# Mutating an antibody Fv against a DUF1905 domain-containing protein

Target, a DUF1905 domain-containing protein from Actinomycetota: MDDYEFSAELWIWQARQEDGWTFLSVPDEVSEEIRAYAASRPPTGFGSVRVSVTIEDSTWQTSVFPGDSGRYALPIKKAVRRAQGIEAGDVATVRLRIIDS

Starting Fv, with heavy (HC) and light (LC) chains each numbered sequentially: VH: QVKLQQSGAEFVKAGASVKLSCKTSGYKFTYYDMHWVKQSPGQGLEWIGEINPASGYTNYNQKFKGKATLTVDKSSSTAYMHLNSLTSEDSAVYYCTSLPFFSESWGQGTTVTVSS VL: DIELTQSPLSLPVSLGDQASISCTSSQSLIDSDGNVELHWYLQKPGQSPKLLIYTMGILASGVPDRFSGSGSGTDFTLKISRVEAADLGIYFCSQDINYQFTFGGGTKLEIK

Backbone model:
Amino acid sequence: MDDYEFSAELWIWQARQEDGWTFLSVPDEVSEEIRAYAASRPPTGFGSVRVSVTIEDSTWQTSVFPGDSGRYALPIKKAVRRAQGIEAGDVATVRLRIIDS
Amino acid sequence: QVKLQQSGAEFVKAGASVKLSCKTSGYKFTYYDMHWVKQSPGQGLEWIGEINPASGYTNYNQKFKGKATLTVDKSSSTAYMHLNSLTSEDSAVYYCTSLPFFSESWGQGTTVTVSS
Amino acid sequence: DIELTQSPLSLPVSLGDQASISCTSSQSLIDSDGNVELHWYLQKPGQSPKLLIYTMGILASGVPDRFSGSGSGTDFTLKISRVEAADLGIYFCSQDINYQFTFGGGTKLEIK
Repeated sequence: MDDYEFSAELWIWQARQEDGWTFLSVPDEVSEEIRAYAASRPPTGFGSVRVSVTIEDSTWQTSVFPGDSGRYALPIKKAVRRAQGIEAGDVATVRLRIIDS
Repeated sequence: QVKLQQSGAEFVKAGASVKLSCKTSGYKFTYYDMHWVKQSPGQGLEWIGEINPASGYTNYNQKFKGKATLTVDKSSSTAYMHLNSLTSEDSAVYYCTSLPFFSESWGQGTTVTVSS
Repeated sequence: DIELTQSPLSLPVSLGDQASISCTSSQSLIDSDGNVELHWYLQKPGQSPKLLIYTMGILASGVPDRFSGSGSGTDFTLKISRVEAADLGIYFCSQDINYQFTFGGGTKLEIK
């Protein structure tokens, strides 16, 4: 599977929640590649796609989810945010690879 | 703005078939899976299956294989569920639902009543 | 199939009370990413079900923060910090760990 690299801003879903969920929106071009991959596979319920993600020297596995705008949402774990000193409003450079299952 | 409009109530005899529809608007129909859910009186919710409108790939609850068939018409942004060989146990409210992240939307439900 | 067992079946409360609803899974709902694939729905009288909480912790659009979910891999709790009249209805837990959705039997929240 190809590696994708892009920069995007971190944002918080429902900012009033304690330990609010922090996400990063996958740009349209990469989102179309992820959607094409998902359509070639059996459905996964909420449409999630498993990915390996790298920001700086943090690499972890997670899932991206289809967002309302057609862009996938990538959750950014608290441990990664702490390790990289990033928060909502910051821009991160992301390397993303689809995990073929 | 997102709307899932389901077809009207069905009153049918045992042994018949019905085809339920779910017409969508306000979002990209092919971007999100469509799910169907059954709710019987006195029973909880039962998931029937899902379809990817872009590819037509389906995933069924094993209990409903042979009972339900899911299809879509991309040109009209409409999902369909065909139920065959109806019995009184099929009398229920049937929902379609689309699962945009954070903004899941449900149809209003279609009541199917099967008479002996 | 993964069985979800809810308790209680009926929960009468006064307005302003805290409410707790339990859901127990026959199998772990922790996925390969470490996320807990347990969801909560509310069906208000005369309405379709509506997603409240996705993956144990993410509130759906428009859901107030007096709702919260917690749990382990098999035992889960939905809490409402102060029950309002708009919270009446039937609460369902749901899971999709193996891409096969199942639902709990429901808990009816009702006002005394």

All structures and binding effects here were computed rather than measured, and may be mistaken.

## HC S55->V/LC S61->Y

HC S55 hydrogen-bonded to the target's A39 backbone, and LC S61 lay against the target's W13. Predicted binding was greatly reduced relative to the start. No reliable complex emerged, leaving the cause unclear.

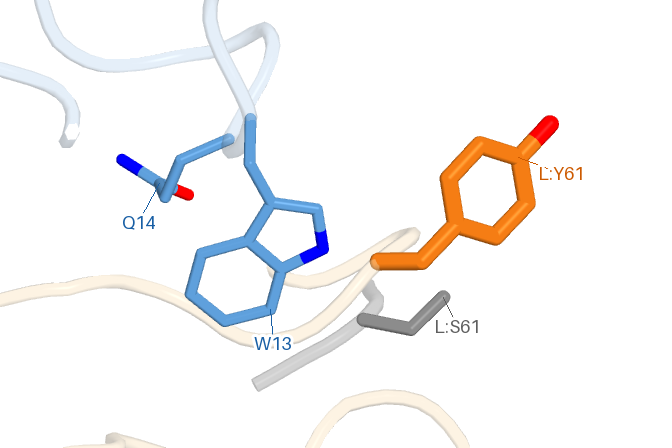
LC S61->Y near W13 and Q14, with the old side chain gray, the new one orange and target residues blue. Dashes in these pictures mark polar contacts in a single prediction; the text follows the consensus of the predictions, so the two can differ.

## HC Y31->L/HC F101->A

HC Y31 hydrogen-bonded to target E32 and touched R35 and G70; HC F101 covered target F65, P66 and A73. Replacing both was predicted to be very harmful. The Fv could not be placed reliably, perhaps because two aromatic contacts went at once.

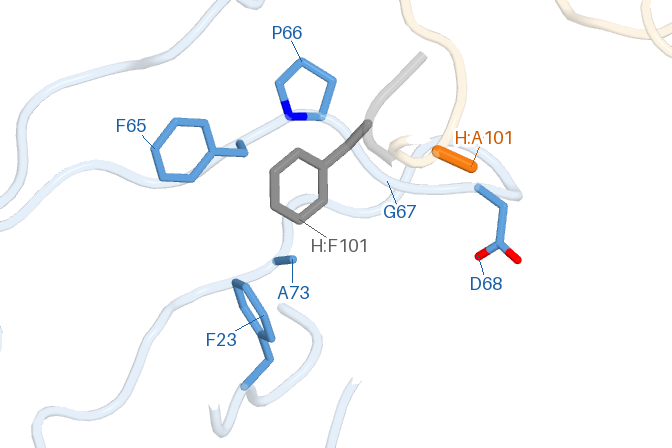
HC F101->A near target F65, P66 and A73.

## HC N52->D/LC T55->S/LC Y99->L/LC F101->E

HC N52 and LC T55 only grazed the target, whereas LC Y99 and LC F101 met its T44–F46 loop. This design was expected to reduce affinity sharply. It gave no dependable pose, though a carboxylate beside the target's nonpolar F46 was a plausible liability.

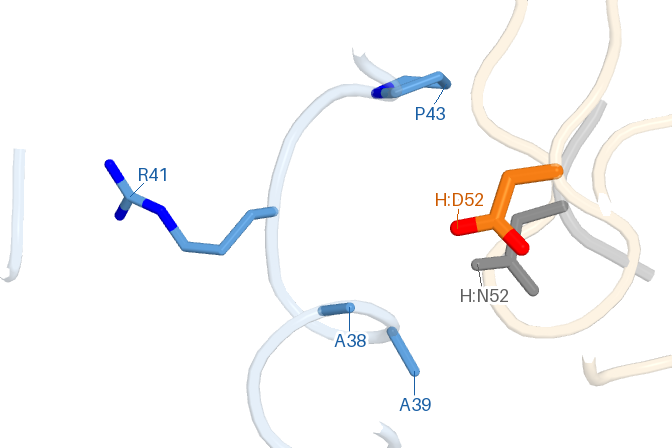
HC N52->D near target A38, A39 and P43.

## HC F101->G/LC G57->F/LC S61->Q/LC F101->W

The two phenylalanines sat against target F65 and F46, respectively; LC S61 touched W13, and LC G57 skimmed Q17 and W21. Predicted binding fell. None of the new residues made firm contact, and HC Y31 and HC Y32 lost hydrogen bonds, suggesting a generally looser fit.

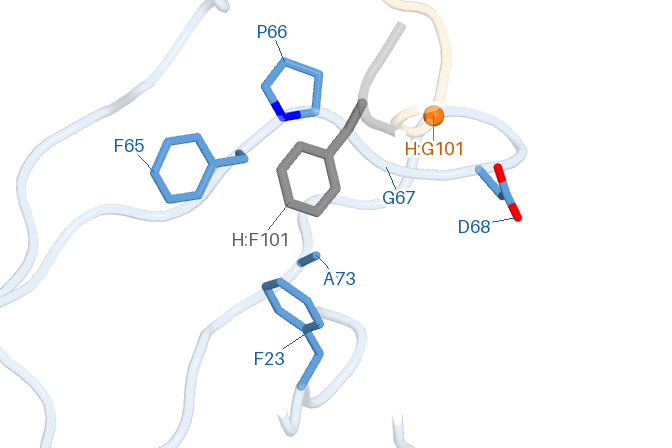
HC F101->G near target F65, P66 and G67.

## HC Y31->L/LC G57->N

HC Y31 engaged target E32 and R35, while LC G57 hardly reached W21. The pair was predicted to be severely harmful, and no credible pose remained. Leucine could not supply tyrosine's hydrogen bond, but this mutation was never tested alone.

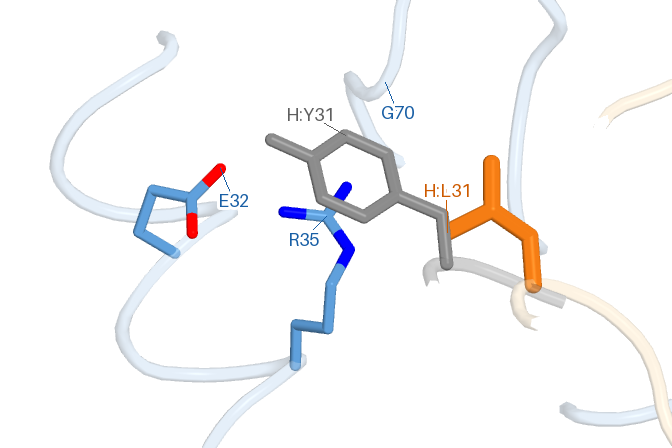
HC Y31->L near target E32, R35 and G70.

## HC Y57->L/HC E104->Q

HC Y57, in CDR-H2, spread over target A39, S40, R41 and P43; HC E104 brushed F46. Predicted binding was improved, and this became the running best. HC L57 retained only R41, and HC Q104 still brushed F46. The contacts did not explain the gain, although removing a charge near a nonpolar ring may have helped.

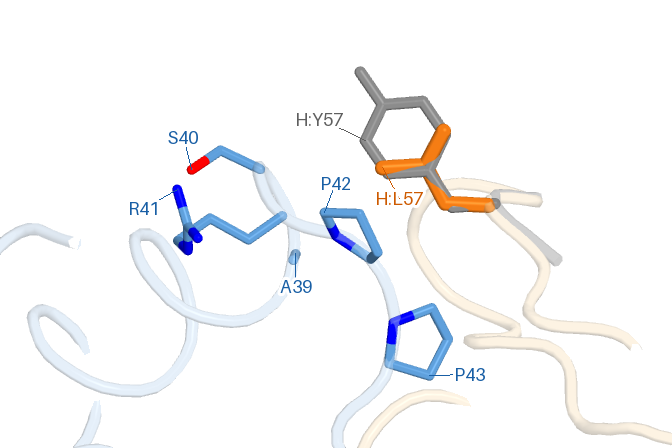
HC Y57->L beside target A39–P43.

## HC S55->D/HC L57->T/LC Y54->W/LC G57->V

HC S55 and HC L57 held target A39 and R41, LC Y54 touched F46 and F65, and LC G57 skirted W21. Compared with the running best, a large drop in affinity was expected. LC W54 kept its partners and LC V57 reached W21, but both HC replacements nearly disengaged, implicating CDR-H2.

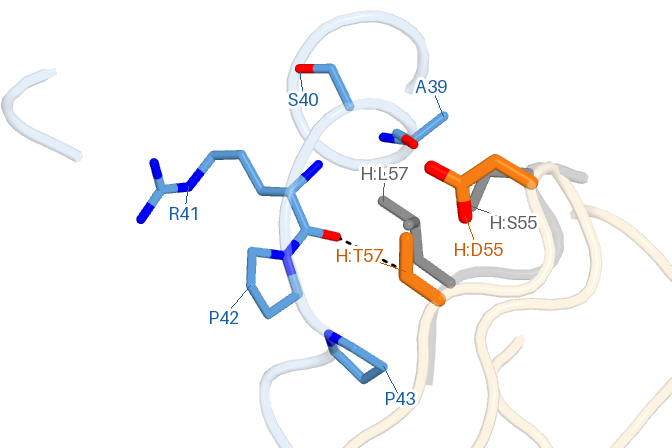
HC L57->T/HC S55->D beside target A39–P43.

## LC S32->K/LC D96->S

LC S32 hydrogen-bonded to target R50, and LC D96 rested on F46. The mutations were predicted to be harmless but were not kept. LC K32 put a positive charge near R50 and LC S96 withdrew from F46; a new contact between LC I58 and target W13 may have compensated.

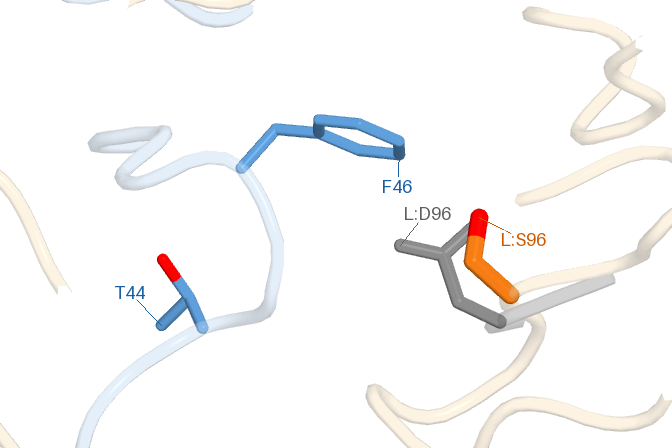
LC D96->S near target T44 and F46.

## HC S55->G/HC N59->L/LC A60->K/LC Y99->D

These residues contacted target A39, P43, Q14 and T44, respectively. Predicted binding was reduced. HC L59 kept P43 and LC D99 bonded to the G45 backbone, but HC E50 lost its own bond there. Hydrogen bonds to target A39, Q14 and W13 also disappeared, probably outweighing the gains.

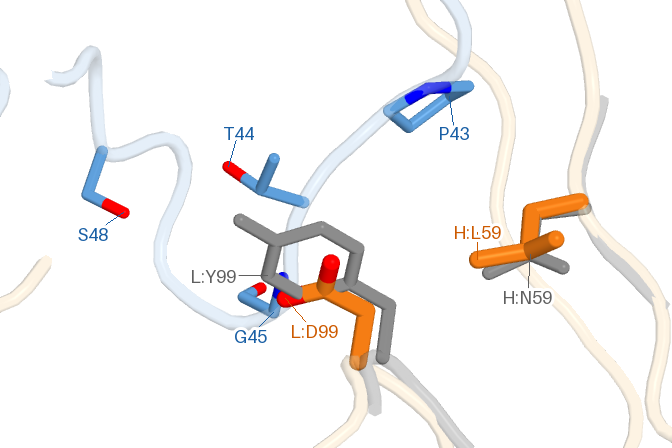
LC Y99->D/HC N59->L near target P43, T44 and G45.

## HC L57->I/HC F101->D

HC L57 leaned on target R41, and HC F101 on F23 and F65, with a main-chain bond to P66. Here the prediction was a much weaker complex. HC I57 still met R41, but HC D101 left the aromatic patch and sat near target D68, which lost its bond to HC S103. Charge repulsion and lost hydrophobic packing were the likely costs.

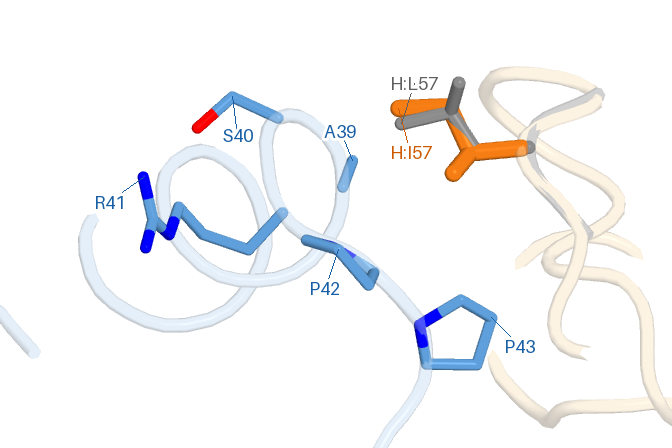
HC L57->I beside target S40 and R41.

## HC E50->H/HC P100->M

HC E50 touched target P43 and bonded to the G45 backbone; HC P100 lay on G67 and D68. Predicted binding was essentially unchanged. HC H50 bonded to the P43 backbone instead and HC M100 touched D68, while HC H35 lost G45, apparently an even trade.

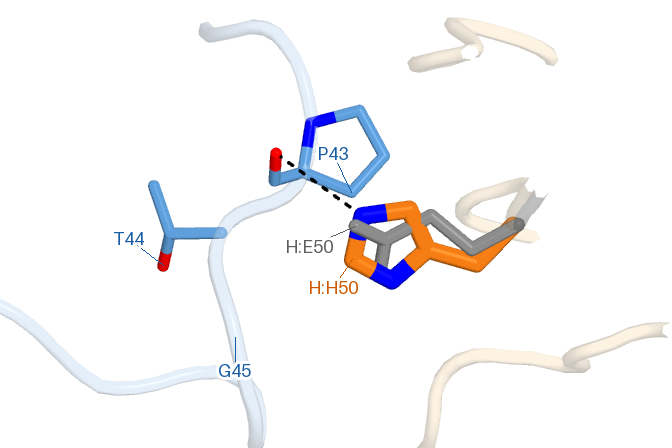
HC E50->H against target P43, T44 and G45.

## LC D33->S/LC Y99->G

LC D33 formed a salt bridge with target R50, hydrogen-bonded to S63 and touched T62; LC Y99 lay against T44. This design was expected to enhance affinity and became the running best. LC S33 retained only T62, and LC G99 made little contact. However, HC E50, HC N52 and HC L57 gained contacts along target P42–T44, so removing the tyrosine may have let that loop settle against the HC.

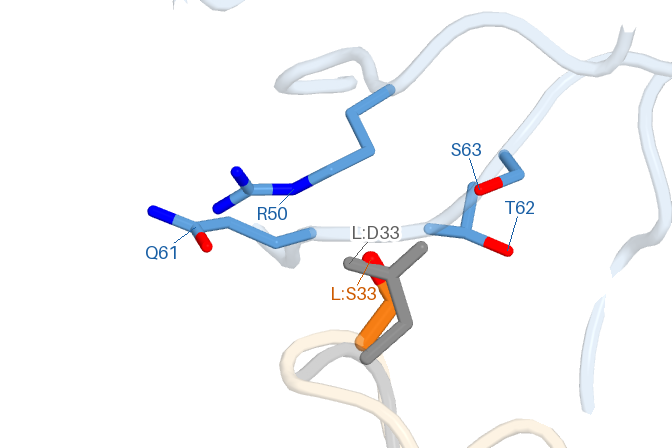
LC D33->S near target R50, T62 and S63.

## HC P100->Y/LC N35->Y/LC D96->S/LC I97->L

HC P100 grazed target P66 and D68, LC D96 grazed G45 and F46, and the other two had no lasting contact. The set left predicted binding about the same and was dropped. HC Y100 bonded to target D68, and LC Y35 reached W21, F65 and T62. Why these additions brought no benefit was unclear.

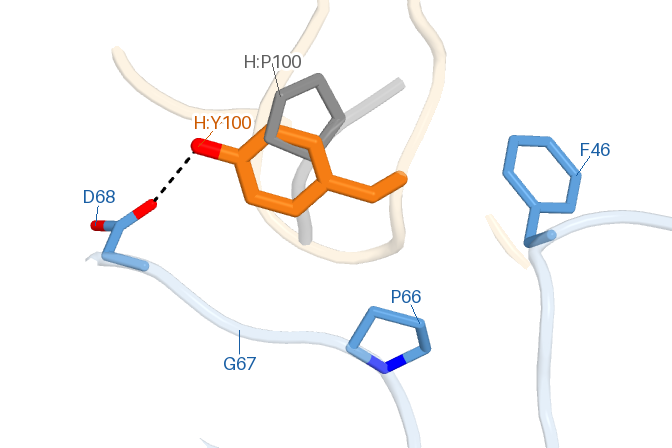
HC P100->Y near target P66, G67 and D68.

## HC S55->N/LC I58->A

HC S55 bonded to the target's A39 backbone, and LC I58 touched W21. Predicted binding was strongly reduced. Yet HC N55 bonded to both A39 and R41, and LC A58 met W13 and W21. Losses elsewhere, including the bond from HC Y32 to target G70, hinted at a shifted fit without fully explaining the drop.

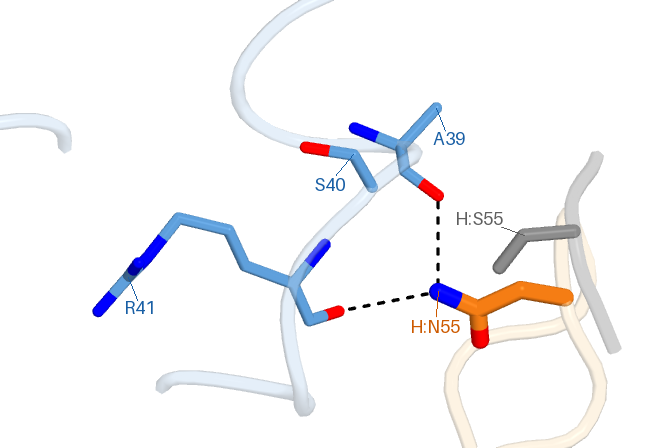
HC S55->N beside target A39, S40 and R41.

## HC P100->K/HC S103->V

Both CDR-H3 residues faced target D68, the proline loosely and the serine through a hydrogen bond. No real change in affinity was expected. HC K100 formed a salt bridge with D68 while HC V103 lost contact, so one polar interaction probably substituted for another.

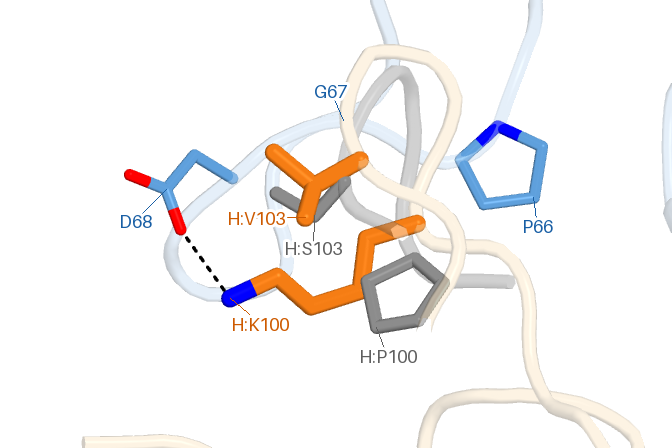
HC P100->K/HC S103->V near target D68.

## HC L99->S/LC S61->M

HC L99 had no persistent contact in the running best, and LC S61 touched target W13. The pair was predicted to be neutral and was not adopted. HC S99 met target F46 and LC M61 stayed on W13, suggesting some tolerance at both sites.

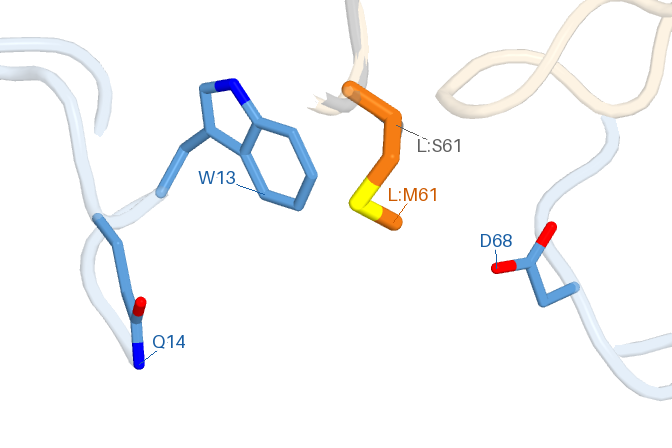
LC S61->M near target W13 and Q14.

## HC D33->Y/HC P100->I/HC F101->L/LC N35->F

HC D33 skimmed target P43 and G47, and HC P100 skimmed P66 and D68. HC F101 touched F65 and bonded to the P66 backbone, while LC N35 was disengaged. Together the mutations were predicted to be helpful, giving a new running best.

HC Y33 covered target P43, F46 and G47, and LC F35 met W21, F65 and P75. HC L101 kept the backbone bond and touched W13 and G67; HC I100 remained peripheral. Added hydrophobic burial probably helped, but no single mutation could be credited, particularly as tyrosine at LC 35 had reached the same patch in a neutral design.

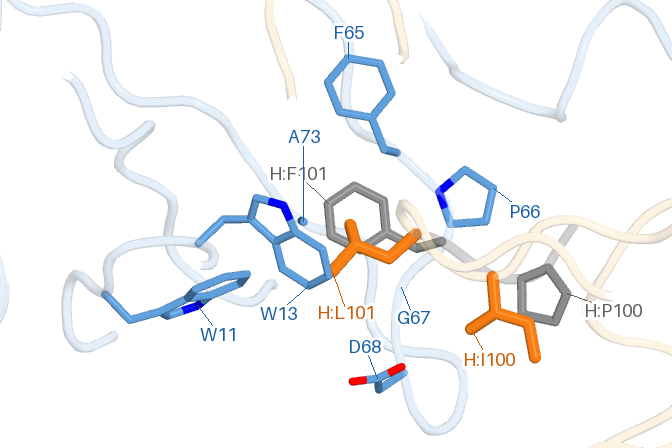
HC F101->L/HC P100->I near target W13, P66 and G67.

## The resulting Fv and the target's preferences

The best design overall carried HC D33->Y/Y57->L/P100->I/F101->L/E104->Q and LC D33->S/N35->F/Y99->G. Its modelled interface was confident, and predicted binding was greatly improved over the start.

Its sequences: VH: QVKLQQSGAEFVKAGASVKLSCKTSGYKFTYYYMHWVKQSPGQGLEWIGEINPASGLTNYNQKFKGKATLTVDKSSSTAYMHLNSLTSEDSAVYYCTSLILFSQSWGQGTTVTVSS VL: DIELTQSPLSLPVSLGDQASISCTSSQSLIDSSGFVELHWYLQKPGQSPKLLIYTMGILASGVPDRFSGSGSGTDFTLKISRVEAADLGIYFCSQDINGQFTFGGGTKLEIK

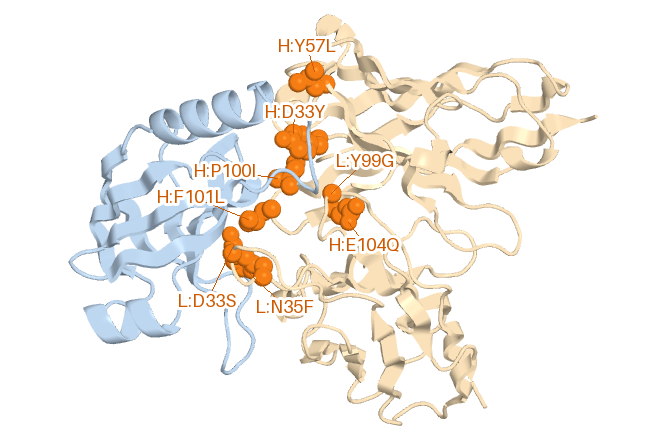
The final complex, with the target pale blue, the binder pale orange and side chains differing from the start as orange spheres.

The predictions favored hydrophobic cover for two target regions. Around the target's P43–G47 loop, these were aromatics at HC 33, LC 54 and LC 101, with leucine at HC 57 and glycine at LC 99 alongside. On the target's W13, W21, F23 and F65, they were sizeable nonpolar residues: HC L101, HC F102, LC F35 and LC I58.

The favored polar contacts largely involved the target's backbone: HC Y32 to G67, S69 and G70, HC H35 and HC E50 to G45, and the HC 101 main chain to P66. Salt bridges appeared less important, since the one to target R50 was dispensable and one to D68 brought no net gain.

The predictions argued against tiny or acidic residues at HC 101, and for retaining HC Y31, HC S55, LC G57 and LC F101. Every design replacing one of those four had reduced predicted binding, though always in company with other mutations.